A binder to this site on an adenylate cyclase from Xanthomonadaceae had to cover a largely helical surface of mixed chemistry. Leucine, valine, methionine and alanine side chains lay among acidic residues and arginines, so nonpolar surface had to be buried without stranding nearby charges away from water or a partner.

Target sequence: MMVPDLDDATLLAAERQSLTEAVQLLQECWGRTARPRRDARNVLRLGYGRAIETREQSERVATMELTEDVMEAQETLRGRFFELLAVHPEMRPSLPYIIAIADIIGAELVRDATDLWAAARRGDWLEFGSVIQEFRWELFSDATERDKRAVSRLVMRLAMGAASLPA

Starting binder, an 87-residue miniprotein: SSKNVFATEGAARREALMSLRYIAAFIKRGFDNYAADVLSYLIDDVGAEITKEVLRENPRYYRVFERGYRRLPASSRLKRLIAIVLS

The two are predicted to dock like this:
């Protein structure tokens, strides 16, 4: 038996290969669950067997998941954004607020709300907020009081941006 | 509630000023339910006393709140919230 005198590059390459292989083995072992499920020992697991009640999620991974959610909302609204910006390119700074609102309340609801986009085309962000409140969107979701506060704050900030445009 | 969620009183007062400008705009447009929601969250976030002080320091917004108060029915949630901050 020999204890190899490995150089750093060779050891690093072996570690990278072992990481790759271990990940693949565990992906096959667990299979992917797309939704949280409890196993036979009542451990809540998501993805490839991750015990999500006890294992912390890093900020980096949380940001990656949020980015995916935002990308989905943006994709759902793409047609509405192209139509809006074609006539009103100056409204580009407003789009992040609309995407964030859509992520919370449901991007398809926002996409399909004709009165909402009529208000946006007029630049009437106060009416935009009024239309959102009239949706009663919280009745069709698991919305919490925190979600309602977040939407209200985003609409207010959207309207503040419009009010600080040419004074 | 007197507790606010901001690190300093200065930050709370800046948030109150920005919020009150836009609440006043909603009151003027007759968007009463939305104005009530935002005013309620502001009071929760910075407290009634800071909100009162900042509103009184800004007469143009104070006048909008006063006029809104007078036009609203006694049953209005917005009227009750405005009453809190007009003292």
């Amino acid at each position: 038996m020999m204890v190899p005198d490995l150089d750093d590059a060779t050891l690093l390459a072996a570690e990278r290969q072992s990481l790759t292989e271990a990940v693949q083995l565990l992906q096959e072992c667990w299979g992917r669950t797309a939704r949280p499920r409890r196993d036979a020992r009542n451990v809540l697991r998501l993805g490839y067997g991750r015990a999500i009640e006890t294992r912390e999620q890093s900020e980096r991974v949380a940001t990656m998941e949020l980015t995916e959610d935002v990308m989905e909302a943006q994709e759902t609204l793409r047609g509405r954004f192209f139509e809006l910006l074609a006539v009103h390119p100056e409204m580009r700074p407003s789009l992040p607020y609309i995407i964030a609102i859509a992520d919370i309340i449901g991007a398809e609801l926002v996409r399909d709300a004709t009165d909402l986009w009529a208000a946006a085309r007029r630049g009437d962000w106060l009416e935009f907020g009024s239309v959102i409140q009239e949706f009663r969107w919280e009745l069709f979701s698991d919305a919490t009081e925190r979600d309602k506060r977040a939407v209200s704050r985003l609409v207010m900030r959207l309207a503040m941006g419009a009010a600080s445009l040419p004074a | 509630s007197s507790k606010n969620v901001f690190a300093t009183e200065g930050a709370a007062r800046r948030e109150a000023l920005m919020s009150l400008r836009y609440i006043a705009a909603f009151i003027k447009r007759g968007f009463d339910n939305y104005a009530a929601d935002v005013l309620s969250y502001l009071i929760d976030d910075v407290g009634a006393e800071i909100t009162k002080e900042v509103l009184r320091e800004n007469p143009r917004y104070y006048r909008v709140f006063e006029r809104g108060y007078r036009r609203l029915p006694a049953s209005s949630r917005l009227k009750r919230l405005i009453a809190i901050v007009l003292s």

All structures and binding effects were computed estimates and would require confirmation by experiment. Each mutant was built from and compared with the reference, the best design up to that point. Substitutions always refer to the binder.

In E9T/Y34L/Y41L, two tyrosines of helix 2 were replaced. Y34 had packed against target Q133, S152 and V155, with a backbone hydrogen bond to Q133. Y41 had hydrogen-bonded to target E145 and lain against R149 and S152, while E9 in helix 1 had no stable contact. The variant was predicted to bind far better and became the reference. L34 met target G129, S130, Q133 and V155, and L41 met target R149, S152 and R153. Binder R21 and Y22 gained hydrogen bonds to the target backbone at L165 and A163, whereas binder E15 and M18 lost their hold on target R153 and M160. The smaller leucines may have let both helices seat differently, although no substitution was tested alone.

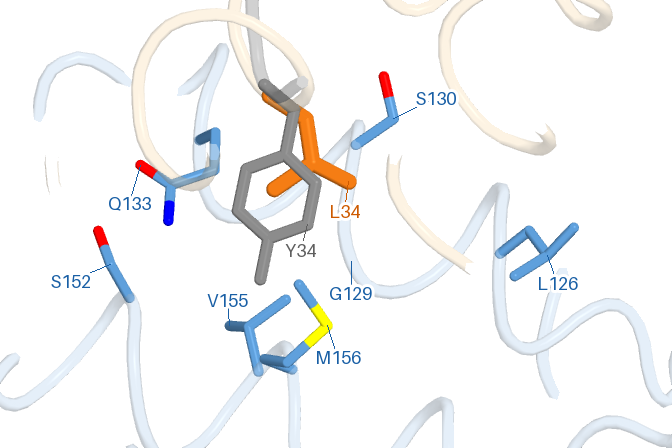
Y34L near target G129, S130, Q133 and V155, with the old side chain gray, the new one orange and target residues blue. Dashes in these pictures mark polar contacts in a single prediction; only those that persist from model to model count as bonds in the text.

E15K reversed a helix 1 charge that now paired with target R157. Predicted binding was greatly diminished, and no reliable bound arrangement emerged. Turning a salt bridge into a repulsion was the likely cause.

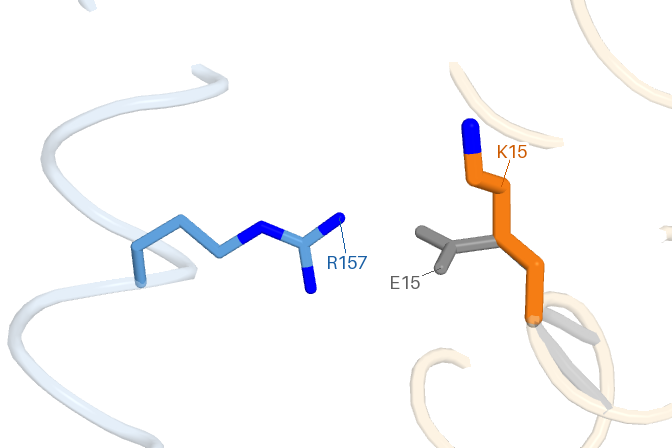
E15K beside target R157, overlaid on the reference pose.

F26Y added a hydroxyl to a helix 1 ring that rested on target L126 and M156. It was predicted to make a much looser binder. Y26 retained only L126, and binder N33, L34 and R60 also lost contacts. This nonpolar patch probably offered the hydroxyl little to compensate for leaving water.

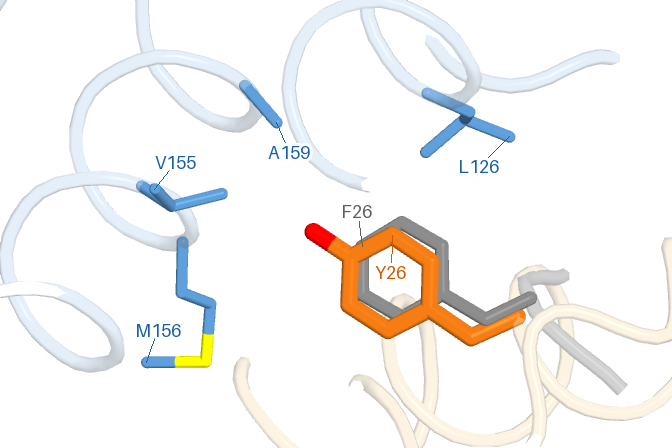
F26Y among target L126, V155, M156 and A159.

M18A/I43L/G47P shortened a helix 1 methionine that grazed target M160 and altered helix 2 and loop positions lacking stable contacts. The variant was computed to be much the weaker binder. It could not be placed confidently, so contacts gave no explanation, although proline might have strained a loop suited to glycine.

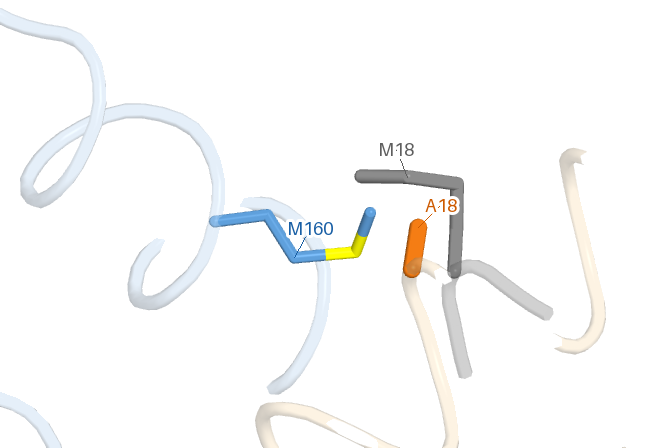
M18A beside target M160.

I23Y/N33K replaced I23 of helix 1, which touched target M156, and N33 of helix 2, which hydrogen-bonded to target E134. The variant was predicted to bind far worse, with no dependable pose. Crowding by tyrosine or loss of the amide's hydrogen bond could have been responsible, despite lysine's complementary charge.

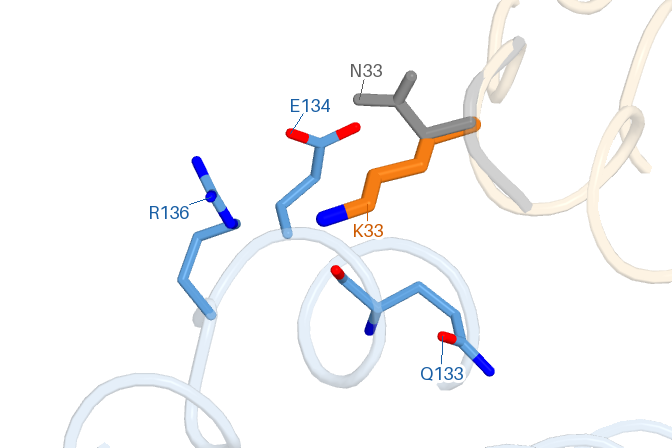
N33K near target Q133, E134 and R136, overlaid on the reference pose.

A11E placed an acid at a helix 1 position without a persistent target contact. Modelled binding was enhanced, and the mutant became the reference. E11 also found no steady partner, leaving the gain unexplained by contacts. Long-range attraction to the target's arginines was one possibility.

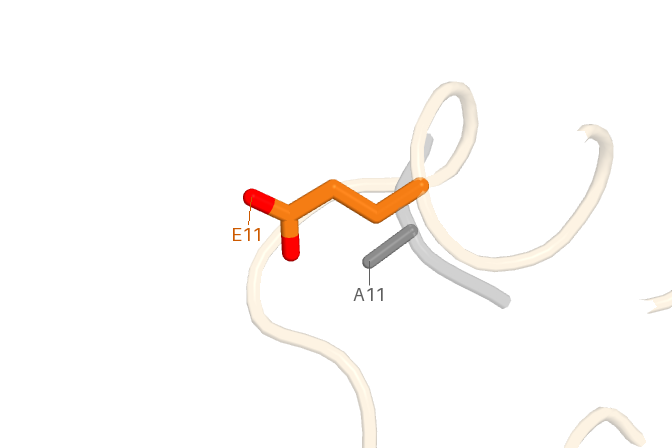
A11E, with no target residue close enough to be drawn.

M18V/R21I/F26W altered helix 1, where M18 skimmed target M160, R21 hydrogen-bonded to the backbone of target L165, and F26 covered target L126, M156 and A159. Together the substitutions were expected to loosen binding greatly. V18 contacted target M160, I21 lay against target L165 and P166, and W26 kept the ring's partners while adding a hydrogen bond to the L126 backbone. However, the R21 hydrogen bond disappeared, as did one from binder Y22 to target M160. These losses or the bulk of tryptophan may have outweighed the new packing.

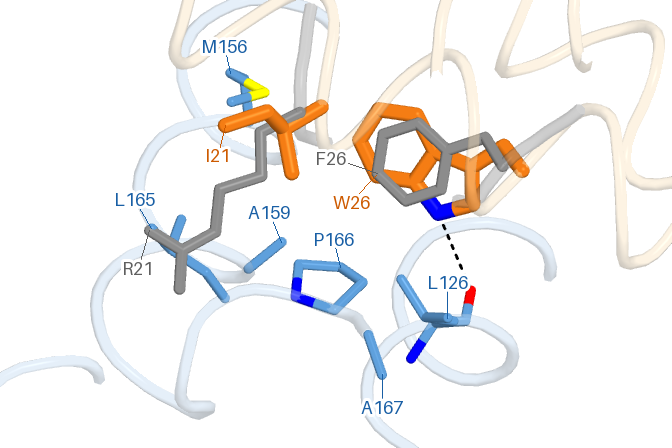
F26W and R21I with target L126, M156, A159, L165 and P166.

R21M/F31S exchanged the same arginine, partner of target L165, and a loop phenylalanine lying over target L126, E127 and S130. This was predicted to be a far weaker binder, and its placement was uncertain. Methionine could not donate arginine's hydrogen bond, nor serine cover a ring's area, and either deficit might have mattered.

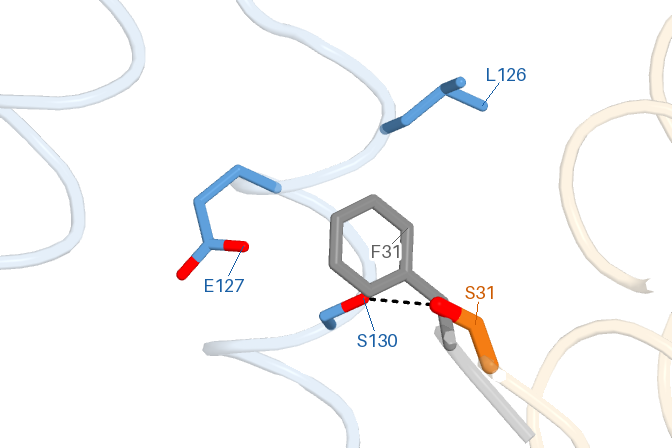
F31S beside target L126, E127 and S130.

V5R/E53A changed a loop residue and a helix 3 residue, neither in steady contact with the target. The variant was predicted to bind better and was adopted as the reference. Binder Y22 gained packing against target A163, while A53 made no stable contact. R5 approached target R153, a normally unfavorable pairing, so the new residues' own contacts did not account for the improvement.

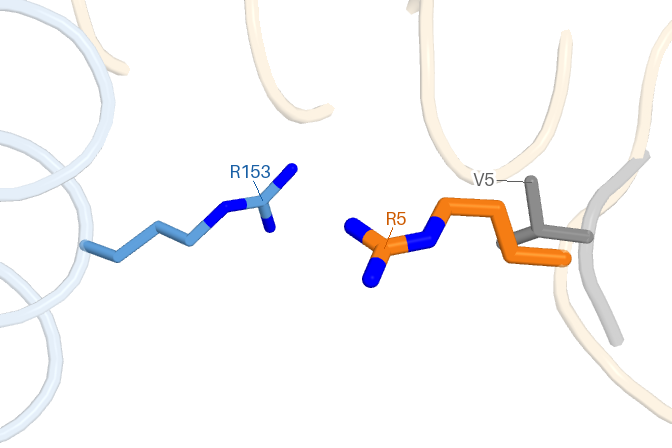
V5R beside target R153.

L17A/M18A/S19R modified a stretch of helix 1 in which L17 had no regular partner, M18 now packed against target M160, and S19 brushed target M156 and M160. Computed binding was roughly preserved, and the reference was retained. A18 scarcely reached M160, but R19 lay against it, close to target R153 and R157. The arginine's aliphatic stem may have replaced some lost packing.

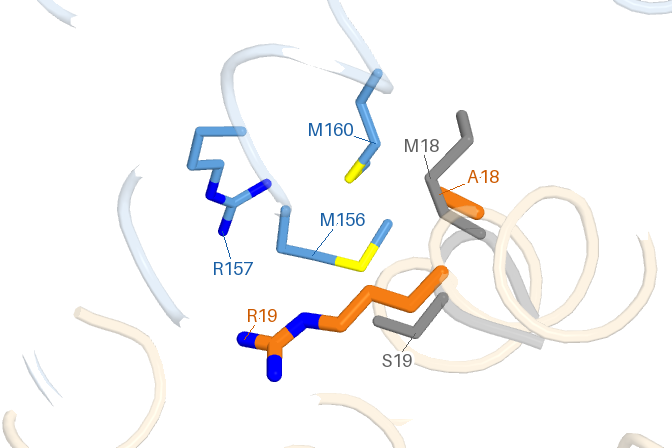
S19R and M18A with target M156, R157 and M160.

R5H/F31L/L41Q replaced the arginine near target R153, the ring over target L126, E127 and S130, and the leucine against target R149, S152 and R153. The combination was predicted to give a much looser binder, and no convincing complex was obtained. Reduced nonpolar coverage at binder position 31 or 41 was a plausible cause, though inseparable from the effect of R5H.

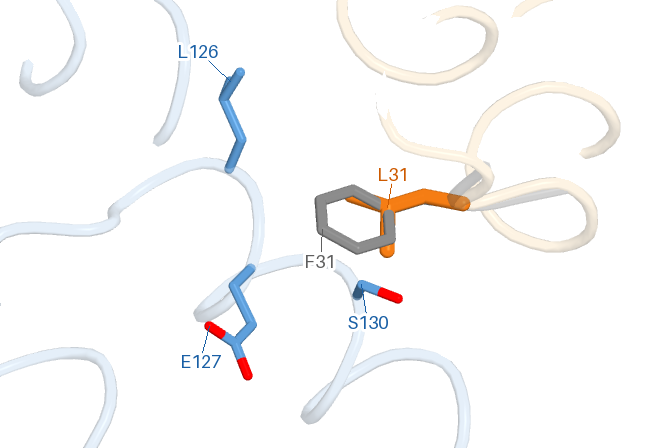
F31L near target L126, E127 and S130, overlaid on the reference pose.

R60E reversed the charge of a helix 4 residue that touched target A167 and hydrogen-bonded to its backbone. The variant was the weaker binder in the prediction. E60 made no lasting contact, and binder M18 and Y22 lost packing against target M160 and A163, respectively. Glutamate presumably could not replace arginine as a hydrogen-bond donor at the end of the target chain.

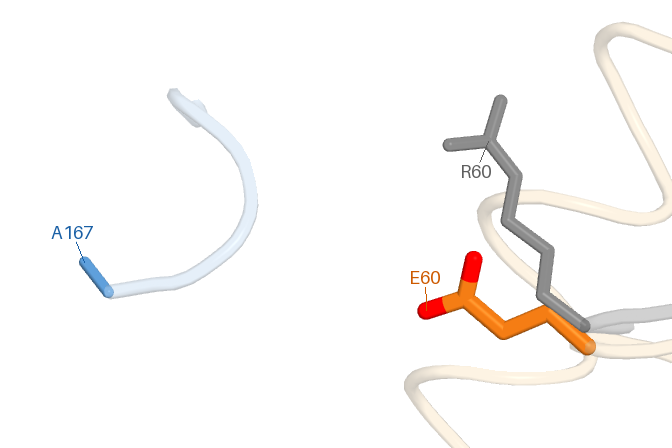
R60E beside target A167.

S19R/F26L changed the serine at the edge of target M156 and M160 and the ring on target L126, M156 and A159. The variant was predicted to bind about equally and was not carried forward. R19 packed against both methionines, near target R153 and R157, while L26 kept only L126. Binder Y22 and A25 shifted their packing from target A163 and L165 to L126, perhaps compensating for the smaller side chain.

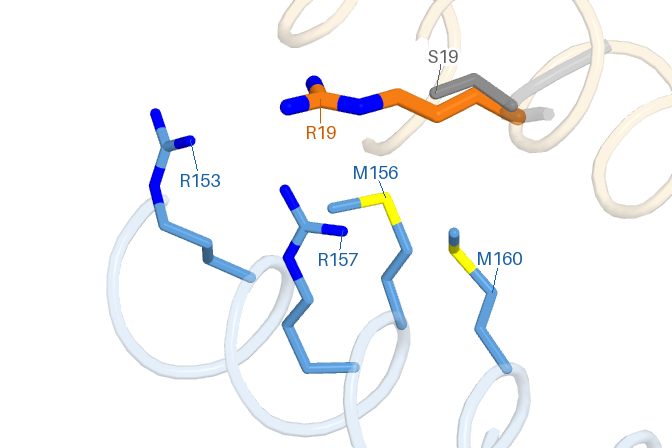
S19R with target R153, M156, R157 and M160.

S19R/S75D combined the same serine replacement, beside target M156 and M160, with an acid at a loop position lacking stable contacts. Predicted binding was essentially preserved, and the reference stood. R19 touched target M156, but binder F26 lost that contact and binder R60 no longer packed against target A167. These losses and repulsion from target R153 and R157 may have offset the added packing.

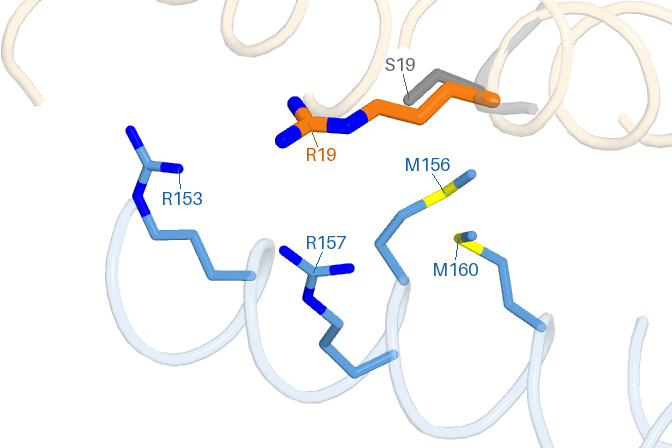
S19R near target M156, M160, R153 and R157.

A25G/D37M removed a helix 1 methyl group resting on target L165 and a helix 2 carboxylate hydrogen-bonded to target Q133. The pair was computed to loosen binding sharply, leaving no well-defined pose. Glycine may have destabilized the helix, or the missing polar contact may have been costly.

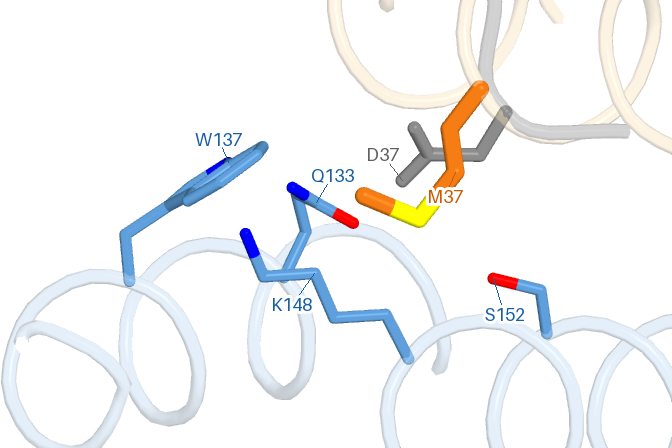
D37M among target Q133, W137, K148 and S152.

L34Y/L41Q restored tyrosine where leucine touched target G129, S130 and Q133, and introduced an amide where leucine met target R149, S152 and R153. The variant was predicted to be by far the weaker binder and had no reliable placement. This agreed with a preference for compact nonpolar residues on helix 2, without showing which position mattered more.

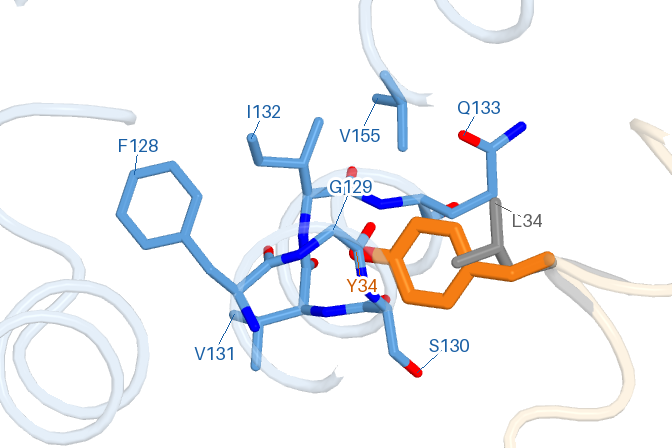
L34Y near target G129, S130, Q133 and V155, overlaid on the reference pose.

The best design overall carried V5R/E9T/A11E/Y34L/Y41L/E53A. It had a confidently modelled interface and was predicted to bind far better than the starting binder.

Final sequence: SSKNRFATTGEARREALMSLRYIAAFIKRGFDNLAADVLSLLIDDVGAEITKAVLRENPRYYRVFERGYRRLPASSRLKRLIAIVLS

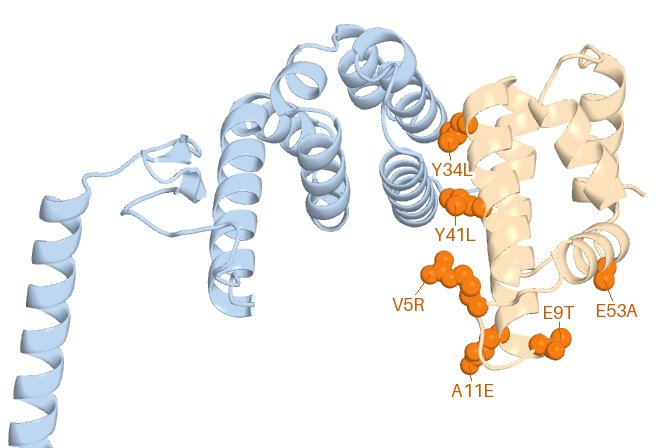
The final complex, with the target pale blue, the binder pale orange and side chains that differ from the start as orange spheres.

The predictions favored a nonpolar center, with binder Y22, I23 and F26 around target M156, binder F31 over target L126, and leucines at binder positions 34 and 41. Position 26 accommodated leucine alongside S19R, but tyrosine there was strongly disfavored. Hydrogen-bond donors at binder R21, Y22 and R60 held the target backbone between M160 and A167. Polar partners completed the rim: binder R29, N33 and D37 met target D124, E134 and Q133, and binder D44 and D45 paired with target R149 and R153, although positions 22, 29, 44 and 45 were never varied.

The predictions argued against charge reversal at binder positions 15 and 60, while tolerating arginine at 5 and 19 near the target's own arginines. On the evidence of combined substitutions only, they also discouraged shrinking F31 or A25, enlarging I23 or L34, making L41 polar, and replacing the hydrogen-bonding side chains of binder R21, N33 and D37.